# Nanobody against a gammaproteobacterial RNA helicase: reading the interface one mutation at a time

Target, an RNA helicase from Gammaproteobacteria (possibly just one domain of it): MDPRLARMVLEAQKHGCVREAMIITSALSIQDPRERPMDKQQASDEKHRRFHDKESDFLAFVNLWNYLGEQQKALSSNQFRRQCRVDFLNYLRVREWQDIYTQLRQVVKELGIPVNSEPAEYREIHIALLTGLLSHIGMKDAEKQEYTGARNARFSIFPRLRVVQETTQVDHGC

Starting binder, a nanobody: DVQLQASGGGSVQAGGSLRLSCVASQNIEIIYNLGWYRQVPGSQRERVALIQGSKTYYAGSVEGRFTISRDNAKNSIYLQMNNLKPEDSAVYYCRAHYGEYYWGQGTQVTVSS

Predicted starting complex, target first:
Amino acid sequence: MDPRLARMVLEAQKHGCVREAMIITSALSIQDPRERPMDKQQASDEKHRRFHDKESDFLAFVNLWNYLGEQQKALSSNQFRRQCRVDFLNYLRVREWQDIYTQLRQVVKELGIPVNSEPAEYREIHIALLTGLLSHIGMKDAEKQEYTGARNARFSIFPRLRVVQETTQVDHGC
Amino acid sequence: DVQLQASGGGSVQAGGSLRLSCVASQNIEIIYNLGWYRQVPGSQRERVALIQGSKTYYAGSVEGRFTISRDNAKNSIYLQMNNLKPEDSAVYYCRAHYGEYYWGQGTQVTVSS
């Protein structure tokens, strides 16, 4: 396992969010399953708003993952595939995301790291991932921005880094 | 945009019960994450109970005594609090997540020994 990924998982353990960390890091390893067709942008945005978080794409992935788990439990395989289309989600990318998560979960199990059974609060998730990603972000985030182009990916993927660079809360004048 | 109105707080003796209510301004059926939090002066707000889809979760200190529920027809979430203890005294807040977090106004719960 990549030493940087191992450090991130250990940091997530300190904050009780190993499950969420695996969900998010798996999502960052695949192409975004949320589709936004040019002729259906309003409809897809409405479906995706259920998972959206204004400040964090990390939370959006966690919300989407939890929704998909509930849908798979409630629906047959064929119904689930159709539901992904209705929700403007790429089914093959959802399956790839689940496969990568399963591989990470197996590695975490082999390392003897417990996985939290209760949802973590979003602040604990952000602290763990930003702390664990800061040394990794210096290389991978710059490459990812160059790959995805200037406009559309930057404010969706790592919004907390931009907020941190602006510093201080609204009462900063103190 | 979701507005939440919390009510049902009050003073009770230890061992008593209260039921908190939180009414939302829009259809809560489409809201995946709903919860109750509490805050004692000088402390951070802590999660008491959470509905996440079809699943419920409770803080260990309240499990078995508190029950979170929702009534989609009334756009309401509830917290039934039984066997109340002095350490349950706090301001209780309901929360919904829909694009961002929305908080209800606090309702004070005071439990006398």
């Amino acid at each position: 396992m990549d030493p940087r990924l191992a450090r991130m998982v250990l940091e997530a353990q300190k904050h009780g969010c190993v499950r969420e960390a695996m969900i998010i890091t798996s999502a960052l390893s695949i192409q975004d399953p949320r589709e936004r067709p040019m002729d259906k942008q309003q409809a897809s945005d409405e479906k995706h708003r259920r998972f959206h978080d204004k400040e964090s794409d990390f939370l959006a992935f966690v919300n989407l993952w939890n929704y998909l788990g509930e849908q798979q439990k409630a629906l047959s395989s064929n119904q689930f595939r159709r539901q992904c289309r209705v929700d403007f989600l790429n089914y093959l990318r959802v399956r790839e995301w689940q496969d990568i998560y399963t591989q990470l979960r197996q590695v975490v199990k082999e390392l003897g790291i417990p996985v939290n059974s209760e949802p973590a609060e979003y602040r604990e998730i952000h602290i763990a991932l930003l702390t664990g990603l800061l040394s990794h972000i210096g290389m991978k985030d710059a490459e990812k921005q160059e790959y995805t182009g200037a406009r559309n990916a930057r404010f969706s993927i790592f919004p907390r880094l931009r907020v941190v660079q602006e510093t201080t809360q609204v009462d900063h004048g103190c | 945009d979701v507005q939440l109105q919390a009510s049902g707080g009050g003073s009770v003796q230890a061992g008593g019960s209260l039921r908190l209510s939180c009414v939302a301004s829009q259809n809560i059926e489409i809201i995946y994450n709903l919860g109750w939090y509490r805050q004692v002066p000088g402390s951070q707000r802590e999660r008491v109970a959470l509905i996440q889809g079809s699943k419920t979760y409770y803080a260990g200190s309240v499990e078995g005594r508190f029950t979170i529920s929702r009534d989609n027809a009334k756009n309401s979430i509830y917290l039934q609090m039984n066997n109340l203890k002095p350490e349950d005294s706090a301001v209780y807040y309901c929360r919904a997540h829909y694009g961002e977090y929305y908080w209800g106004q606090g309702t004070q719960v005071t439990v006398s020994s």

Every structure and every outcome below comes from computer prediction; nothing was measured in an assay. Residues are numbered sequentially along each chain, not by an antibody scheme.

The target site combines helices and loops. The helices contribute Glu46, Arg49, Arg50, Leu59, Asn63, Asn66, Tyr67, Glu70, Tyr122 and Arg123; the loops add His52, Asp53, Lys54, Ser117, Glu118, Pro119 and Glu121. It is a strongly charged surface with a few greasy and aromatic patches.

In the starting model, the binder's CDR1 residue Tyr32 lies against target Asn66, Tyr67 and Glu70. In CDR2, Ser54 hydrogen-bonds to Glu70 and Tyr57 covers Glu118 and Pro119. Binder Arg47 (framework) and Arg95 (CDR3) both form salt bridges with target Glu121, and the rest of CDR3 reaches Asp53, Lys54, Arg49, Leu59 and Tyr122.

Each trial makes one mutation in the baseline, meaning the best design so far. The starting binder is the first baseline.

## Trial 1: valine in place of Tyr57

This is the binder carrying valine in place of Tyr57, which is predicted to underperform the baseline by a wide margin, so the baseline stayed as it was. Tyr57 sits in CDR2, where its ring rested on target Glu118 and Pro119. With valine, the model no longer settled on a believable placement, so there are no new contacts to interpret. A likely reason is that valine is too small, and lacks the aromatic face, to cover that patch.

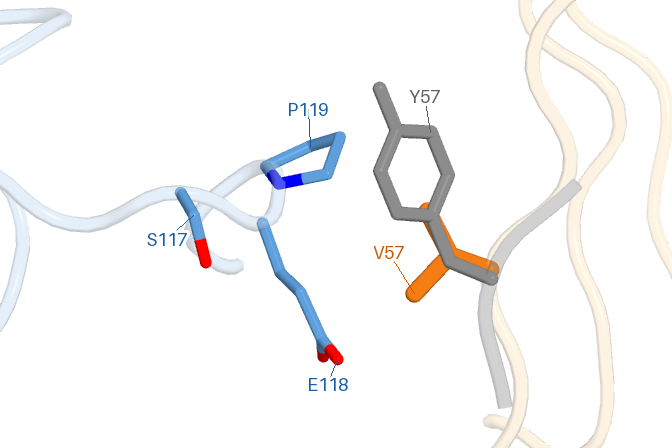
Close-up of valine in place of Tyr57, with target residues Ser117, Glu118 and Pro119. Here and below, any dashes link polar atoms that lie close in one sampled model; the description keeps to bonds found in a majority of the models.

## Trial 2: asparagine in place of Arg95

Carrying asparagine in place of Arg95, the binder is predicted to be impaired in binding relative to the baseline, which was kept. Arg95, in CDR3, formed a salt bridge with target Glu121. Asparagine is neutral and made no lasting contact with the target. Binder Tyr37 also lost its hydrogen bond to and packing against Glu121, and binder Tyr101 came away from Leu59. The loss of a positive charge opposite a glutamate probably explains much of this.

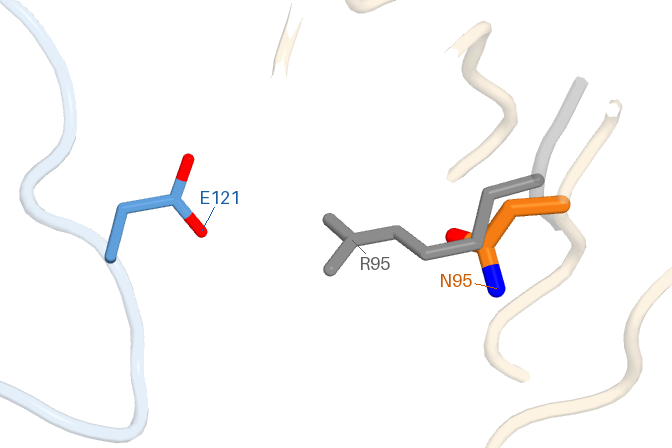
Close-up of asparagine in place of Arg95, with target residue Glu121.

## Trial 3: aspartate in place of Ser54

If aspartate in place of Ser54 is tested, it should come out behind the baseline, according to the prediction; the baseline was unchanged. Ser54 is a CDR2 residue whose small side chain hydrogen-bonded to target Glu70. Aspartate stayed close to Glu70, touching it and hydrogen-bonding to it through its own backbone, but this put two negative charges side by side. Their repulsion is the likely cost. Binder Tyr101 also lost its packing on Leu59.

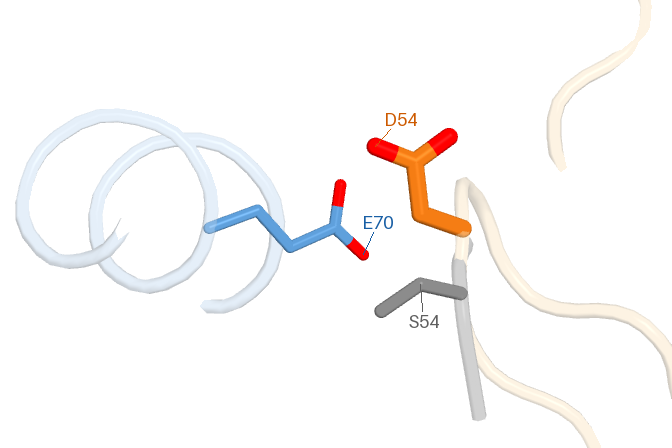
Close-up of aspartate in place of Ser54, with target residue Glu70.

## Trial 4: glutamate in place of Arg95

Predicted binding affinity following glutamate in place of Arg95 turns out much lower, and the baseline stood. The position is the one from Trial 2, where arginine paired with target Glu121. Glutamate reverses the charge, and the model gave no trustworthy placement for the binder, so its contacts can't be read. Negative facing negative is the plausible culprit.

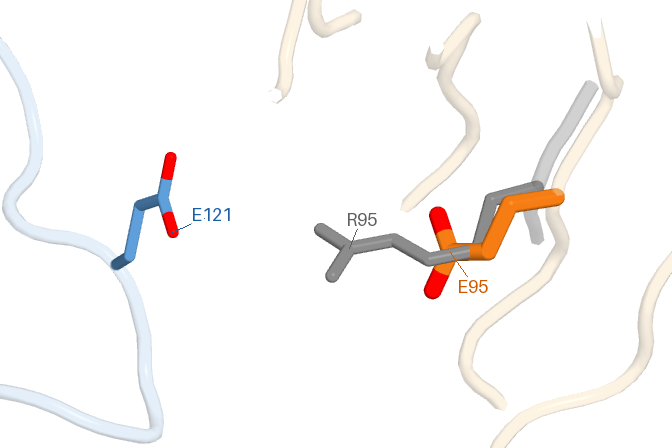
Close-up of glutamate in place of Arg95, with target residue Glu121.

## Trial 5: phenylalanine in place of Ile31

Phenylalanine in place of Ile31 appears beneficial to binding in the prediction, and it was carried forward into a new baseline. Residue 31 is in CDR1, and neither the isoleucine nor the phenylalanine held a steady contact with the target. The changes came elsewhere. Binder Arg47 gained a salt bridge with Glu118 and His97 packed against Tyr122, while Tyr32 left Tyr67, and Asn33 and Gln52 lost hydrogen bonds to Asn63 and Asn66. That mixed tally doesn't explain the gain.

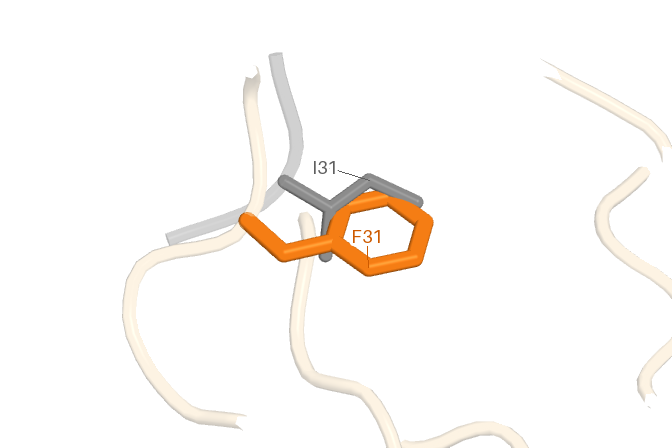
Close-up of phenylalanine in place of Ile31, with no target residue close enough to be drawn.

## Trial 6: phenylalanine in place of Tyr32

On this prediction, phenylalanine in place of Tyr32 would make binding stronger, and it joined Phe31 in the baseline. In the Phe31 model, Tyr32 of CDR1 hydrogen-bonded to the backbone of target Arg50 and Phe51 and packed on Arg50, Phe51 and Asn63. Phenylalanine, which differs only by lacking the hydroxyl, lay instead on Asn66, Tyr67 and Glu70. Binder Arg47 lost its salt bridge with Glu118, but Gln52, Tyr98 and Tyr101 gained packing on Asn66, Arg49 and Leu59. Perhaps a purely greasy ring suits this spot better than one with a polar group to satisfy.

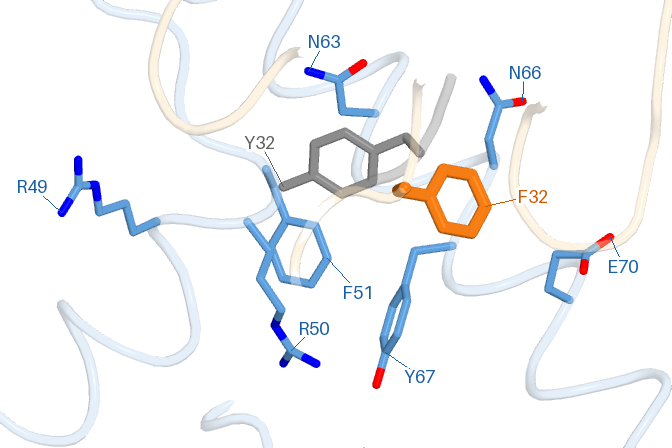
Close-up of phenylalanine in place of Tyr32, with target residues Arg49, Arg50, Phe51, Asn63, Asn66, Tyr67 and Glu70.

## Trial 7: phenylalanine in place of Tyr57

This is the binder carrying phenylalanine in place of Tyr57, which is predicted to match the baseline, so nothing was carried forward. Back at the CDR2 position of Trial 1, the new ring covered target Glu118 and Pro119 just as tyrosine had. The hydroxyl seems dispensable here, since the aromatic ring was kept.

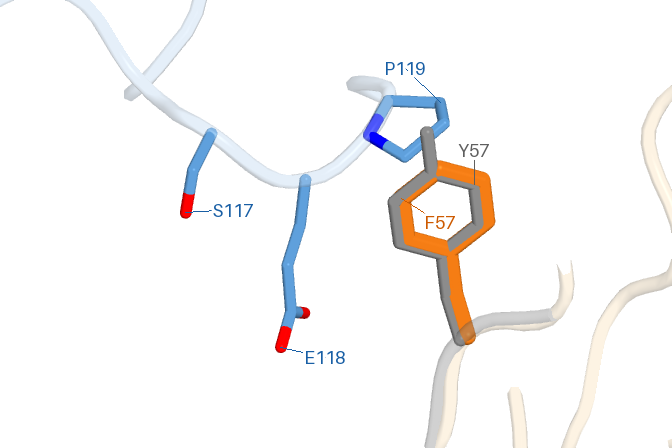
Close-up of phenylalanine in place of Tyr57, with target residues Ser117, Glu118 and Pro119.

## Trial 8: valine in place of Ile30

Carrying valine in place of Ile30, the binder is predicted to be essentially unchanged in binding relative to the baseline, which was retained. Ile30, in CDR1, only grazed target Arg50, and the slightly smaller valine had no steady contact. Binder His97 and Tyr101 picked up packing on Asp53 and Tyr122. With so little contact at residue 30 to begin with, there was probably little to lose.

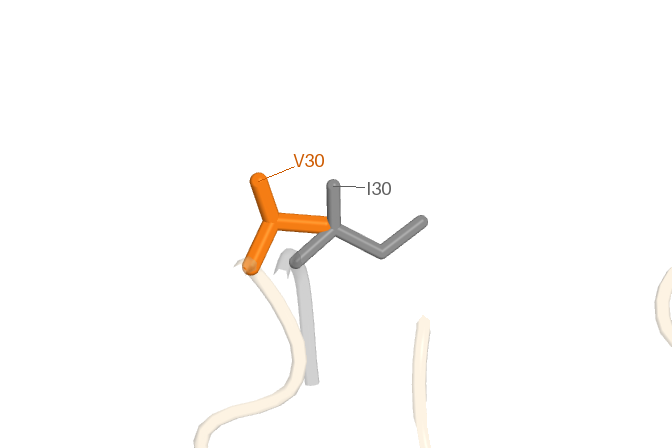
Close-up of valine in place of Ile30, with no target residue close enough to be drawn.

## Trial 9: histidine in place of Tyr57

If histidine in place of Tyr57 is tested, it should come out behind the baseline, by this prediction, and the baseline did not change. Histidine still packed on target Glu118 and Pro119 and even added a hydrogen bond to Glu118. In CDR3, some hydrogen bonds were gained, to His52 and Arg49, while His97 lost its bond to Asp53. Histidine's ring is smaller and more polar than tyrosine's, which may make it a poorer cover for this patch despite the extra bond.

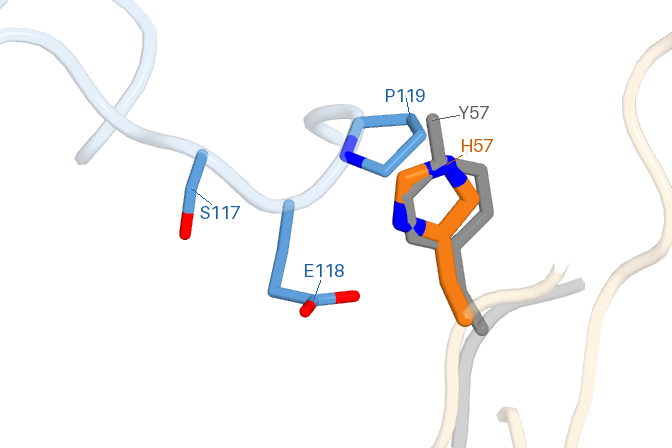
Close-up of histidine in place of Tyr57, with target residues Ser117, Glu118 and Pro119.

## Trial 10: lysine in place of Tyr57

Predicted binding affinity following lysine in place of Tyr57 turns out much lower, leaving the baseline in place. A positive charge near target Glu118 might sound attractive, but the model reached no reliable placement. Lysine has no ring to lay over Glu118 and Pro119, and that is the probable weakness.

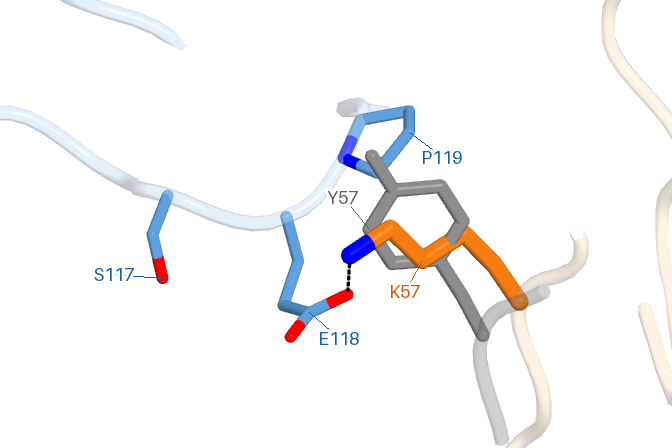
Close-up of lysine in place of Tyr57, with target residues Ser117, Glu118 and Pro119.

## Trial 11: arginine in place of Tyr58

Arginine in place of Tyr58 appears detrimental to binding in the prediction, and it was not kept. Tyr58, next door in CDR2, made only marginal contact with target Glu118, and so did arginine. The differences lay elsewhere: binder Tyr37 lost packing on Glu121, Arg95 lost its salt bridge there, and His97 lost its bond to Asp53, against new hydrogen bonds to His52, Arg49 and Asp53 from CDR3. The lost contacts fit the result, but how residue 58 caused them isn't clear.

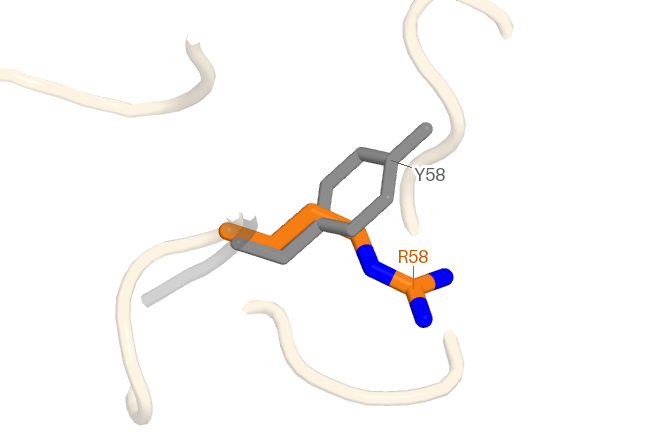
Close-up of arginine in place of Tyr58, with no target residue close enough to be drawn.

## Trial 12: asparagine in place of His97

On this prediction, asparagine in place of His97 would make binding much weaker, and the baseline remained. His97, in CDR3, hydrogen-bonded to target Asp53. Asparagine, being shorter, made only slight contact with His52 and Asp53. Binder Tyr37 and Arg95 also lost their contacts with Glu121, while Asn33, Gln52 and Gly99 gained hydrogen bonds to Asn63, Asn66 and Arg49. Those gains evidently did not compensate in the model.

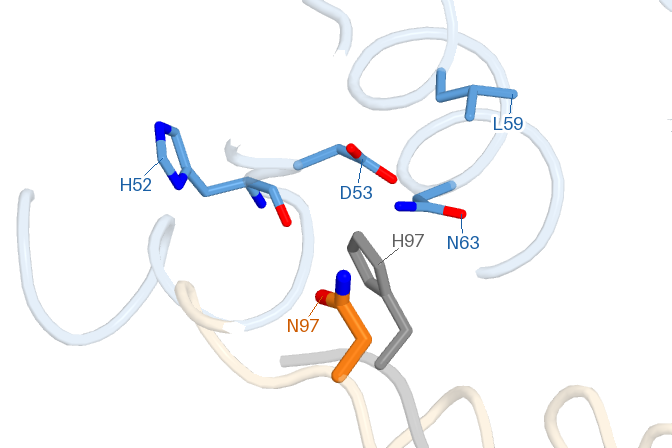
Close-up of asparagine in place of His97, with target residues His52, Asp53, Leu59 and Asn63.

## Trial 13: tryptophan in place of Gly99

This is the binder carrying tryptophan in place of Gly99, which is predicted to underperform the baseline by a wide margin; the baseline was kept. Gly99, in CDR3, paired with target Lys54 backbone to backbone. Tryptophan preserved that pairing and added packing on His52 and Lys54, yet binder Tyr101 lost Leu59. The contacts alone don't account for so large a drop, though crowding by the bulky side chain is a fair suspicion.

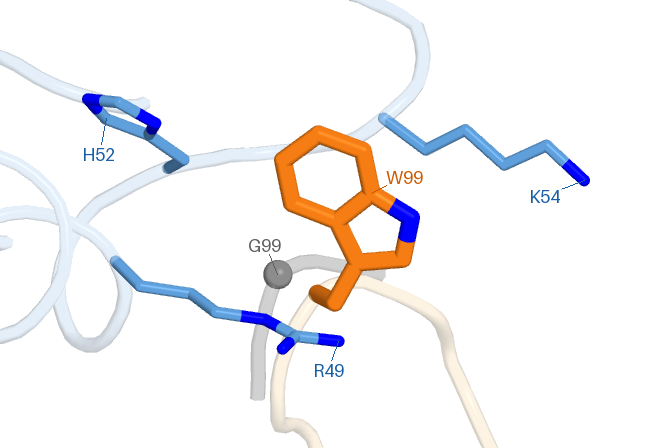
Close-up of tryptophan in place of Gly99, with target residues Arg49, His52 and Lys54.

## Trial 14: histidine in place of Ser54

Carrying histidine in place of Ser54, the binder is predicted to be impaired in binding relative to the baseline, which stayed put. Ser54 now bonded to target Glu70 through both backbone and side chain, and histidine did the same. The listed contacts therefore don't explain the loss. Histidine's larger size may be less welcome here.

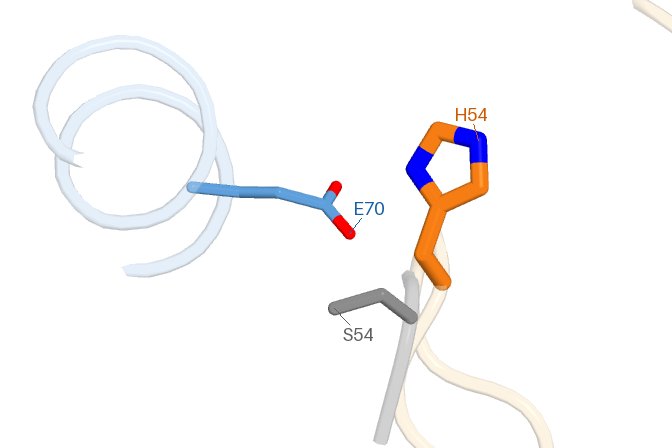
Close-up of histidine in place of Ser54, with target residue Glu70.

## Trial 15: leucine in place of Phe32

If leucine in place of Phe32 is tested, it should come out about level with the baseline, according to the prediction, so Phe32 was kept. Phe32 packed on target Asn66, Tyr67 and Glu70, whereas leucine settled on Arg50 and Asn63. Binder His97 and Tyr101 gained packing on Asp53 and Tyr122. Both side chains are greasy, which may be what matters most at this position.

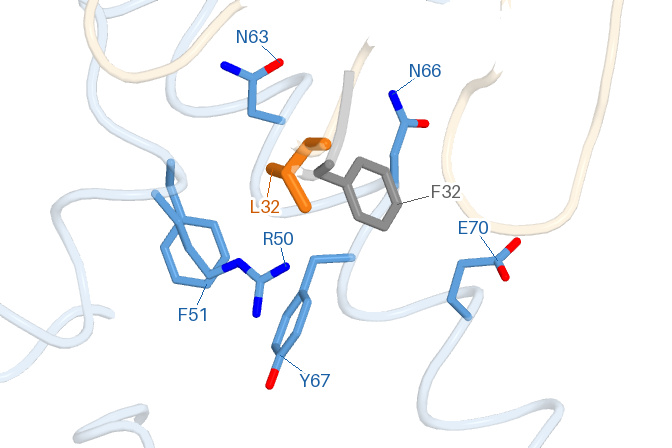
Close-up of leucine in place of Phe32, with target residues Arg50, Phe51, Asn63, Asn66, Tyr67 and Glu70.

## The best design and what this target wants

The overall best was the binder with phenylalanine at both 31 and 32, predicted to bind far better than the starting design, with moderate confidence in its modelled interface.

Final binder: DVQLQASGGGSVQAGGSLRLSCVASQNIEIFFNLGWYRQVPGSQRERVALIQGSKTYYAGSVEGRFTISRDNAKNSIYLQMNNLKPEDSAVYYCRAHYGEYYWGQGTQVTVSS

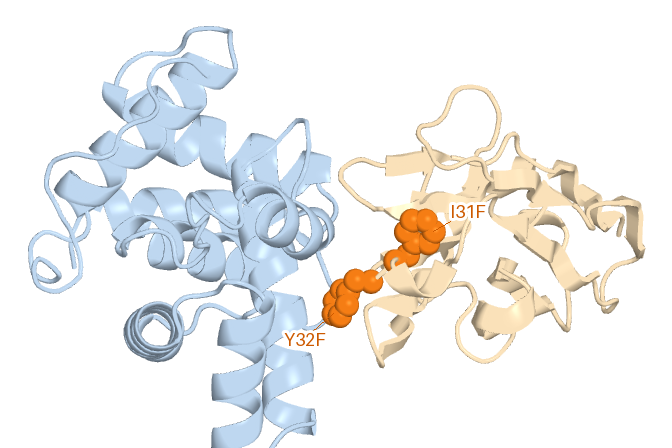
The whole final complex, with the target in pale blue, the binder in pale orange, and the side chains that differ from the start as orange spheres.

The predictions favor a flat aromatic side chain at binder position 57, over target Glu118 and Pro119. Tyrosine and phenylalanine were equivalent, histidine was worse, and valine and lysine were far worse. At 95 they favor arginine facing Glu121: a neutral replacement hurt, and a negative one hurt more. At 97, histidine reaching Asp53 is worth keeping, at least over asparagine.

Position 54 favors small, uncharged serine beside Glu70; aspartate and histidine both lost ground. Position 99 favors glycine over tryptophan. At 32, a greasy side chain seems to suit the site, with phenylalanine ahead of tyrosine and level with leucine. Phenylalanine at 31 helped for reasons the contacts leave open, and 30 tolerated a small trim. Tyr58 is better left alone than changed to arginine, despite its faint contact.

What to avoid, on these predictions, is negative charge facing Glu70 or Glu121, loss of the ring at 57, and bulk at 99. An extra hydrogen bond or more packing is also no guarantee: several variants gained contacts and were still predicted to bind less well. Binder Tyr37, Arg47, Leu50 and Gln52 touch the target too, but they were never mutated, so their importance remains untested.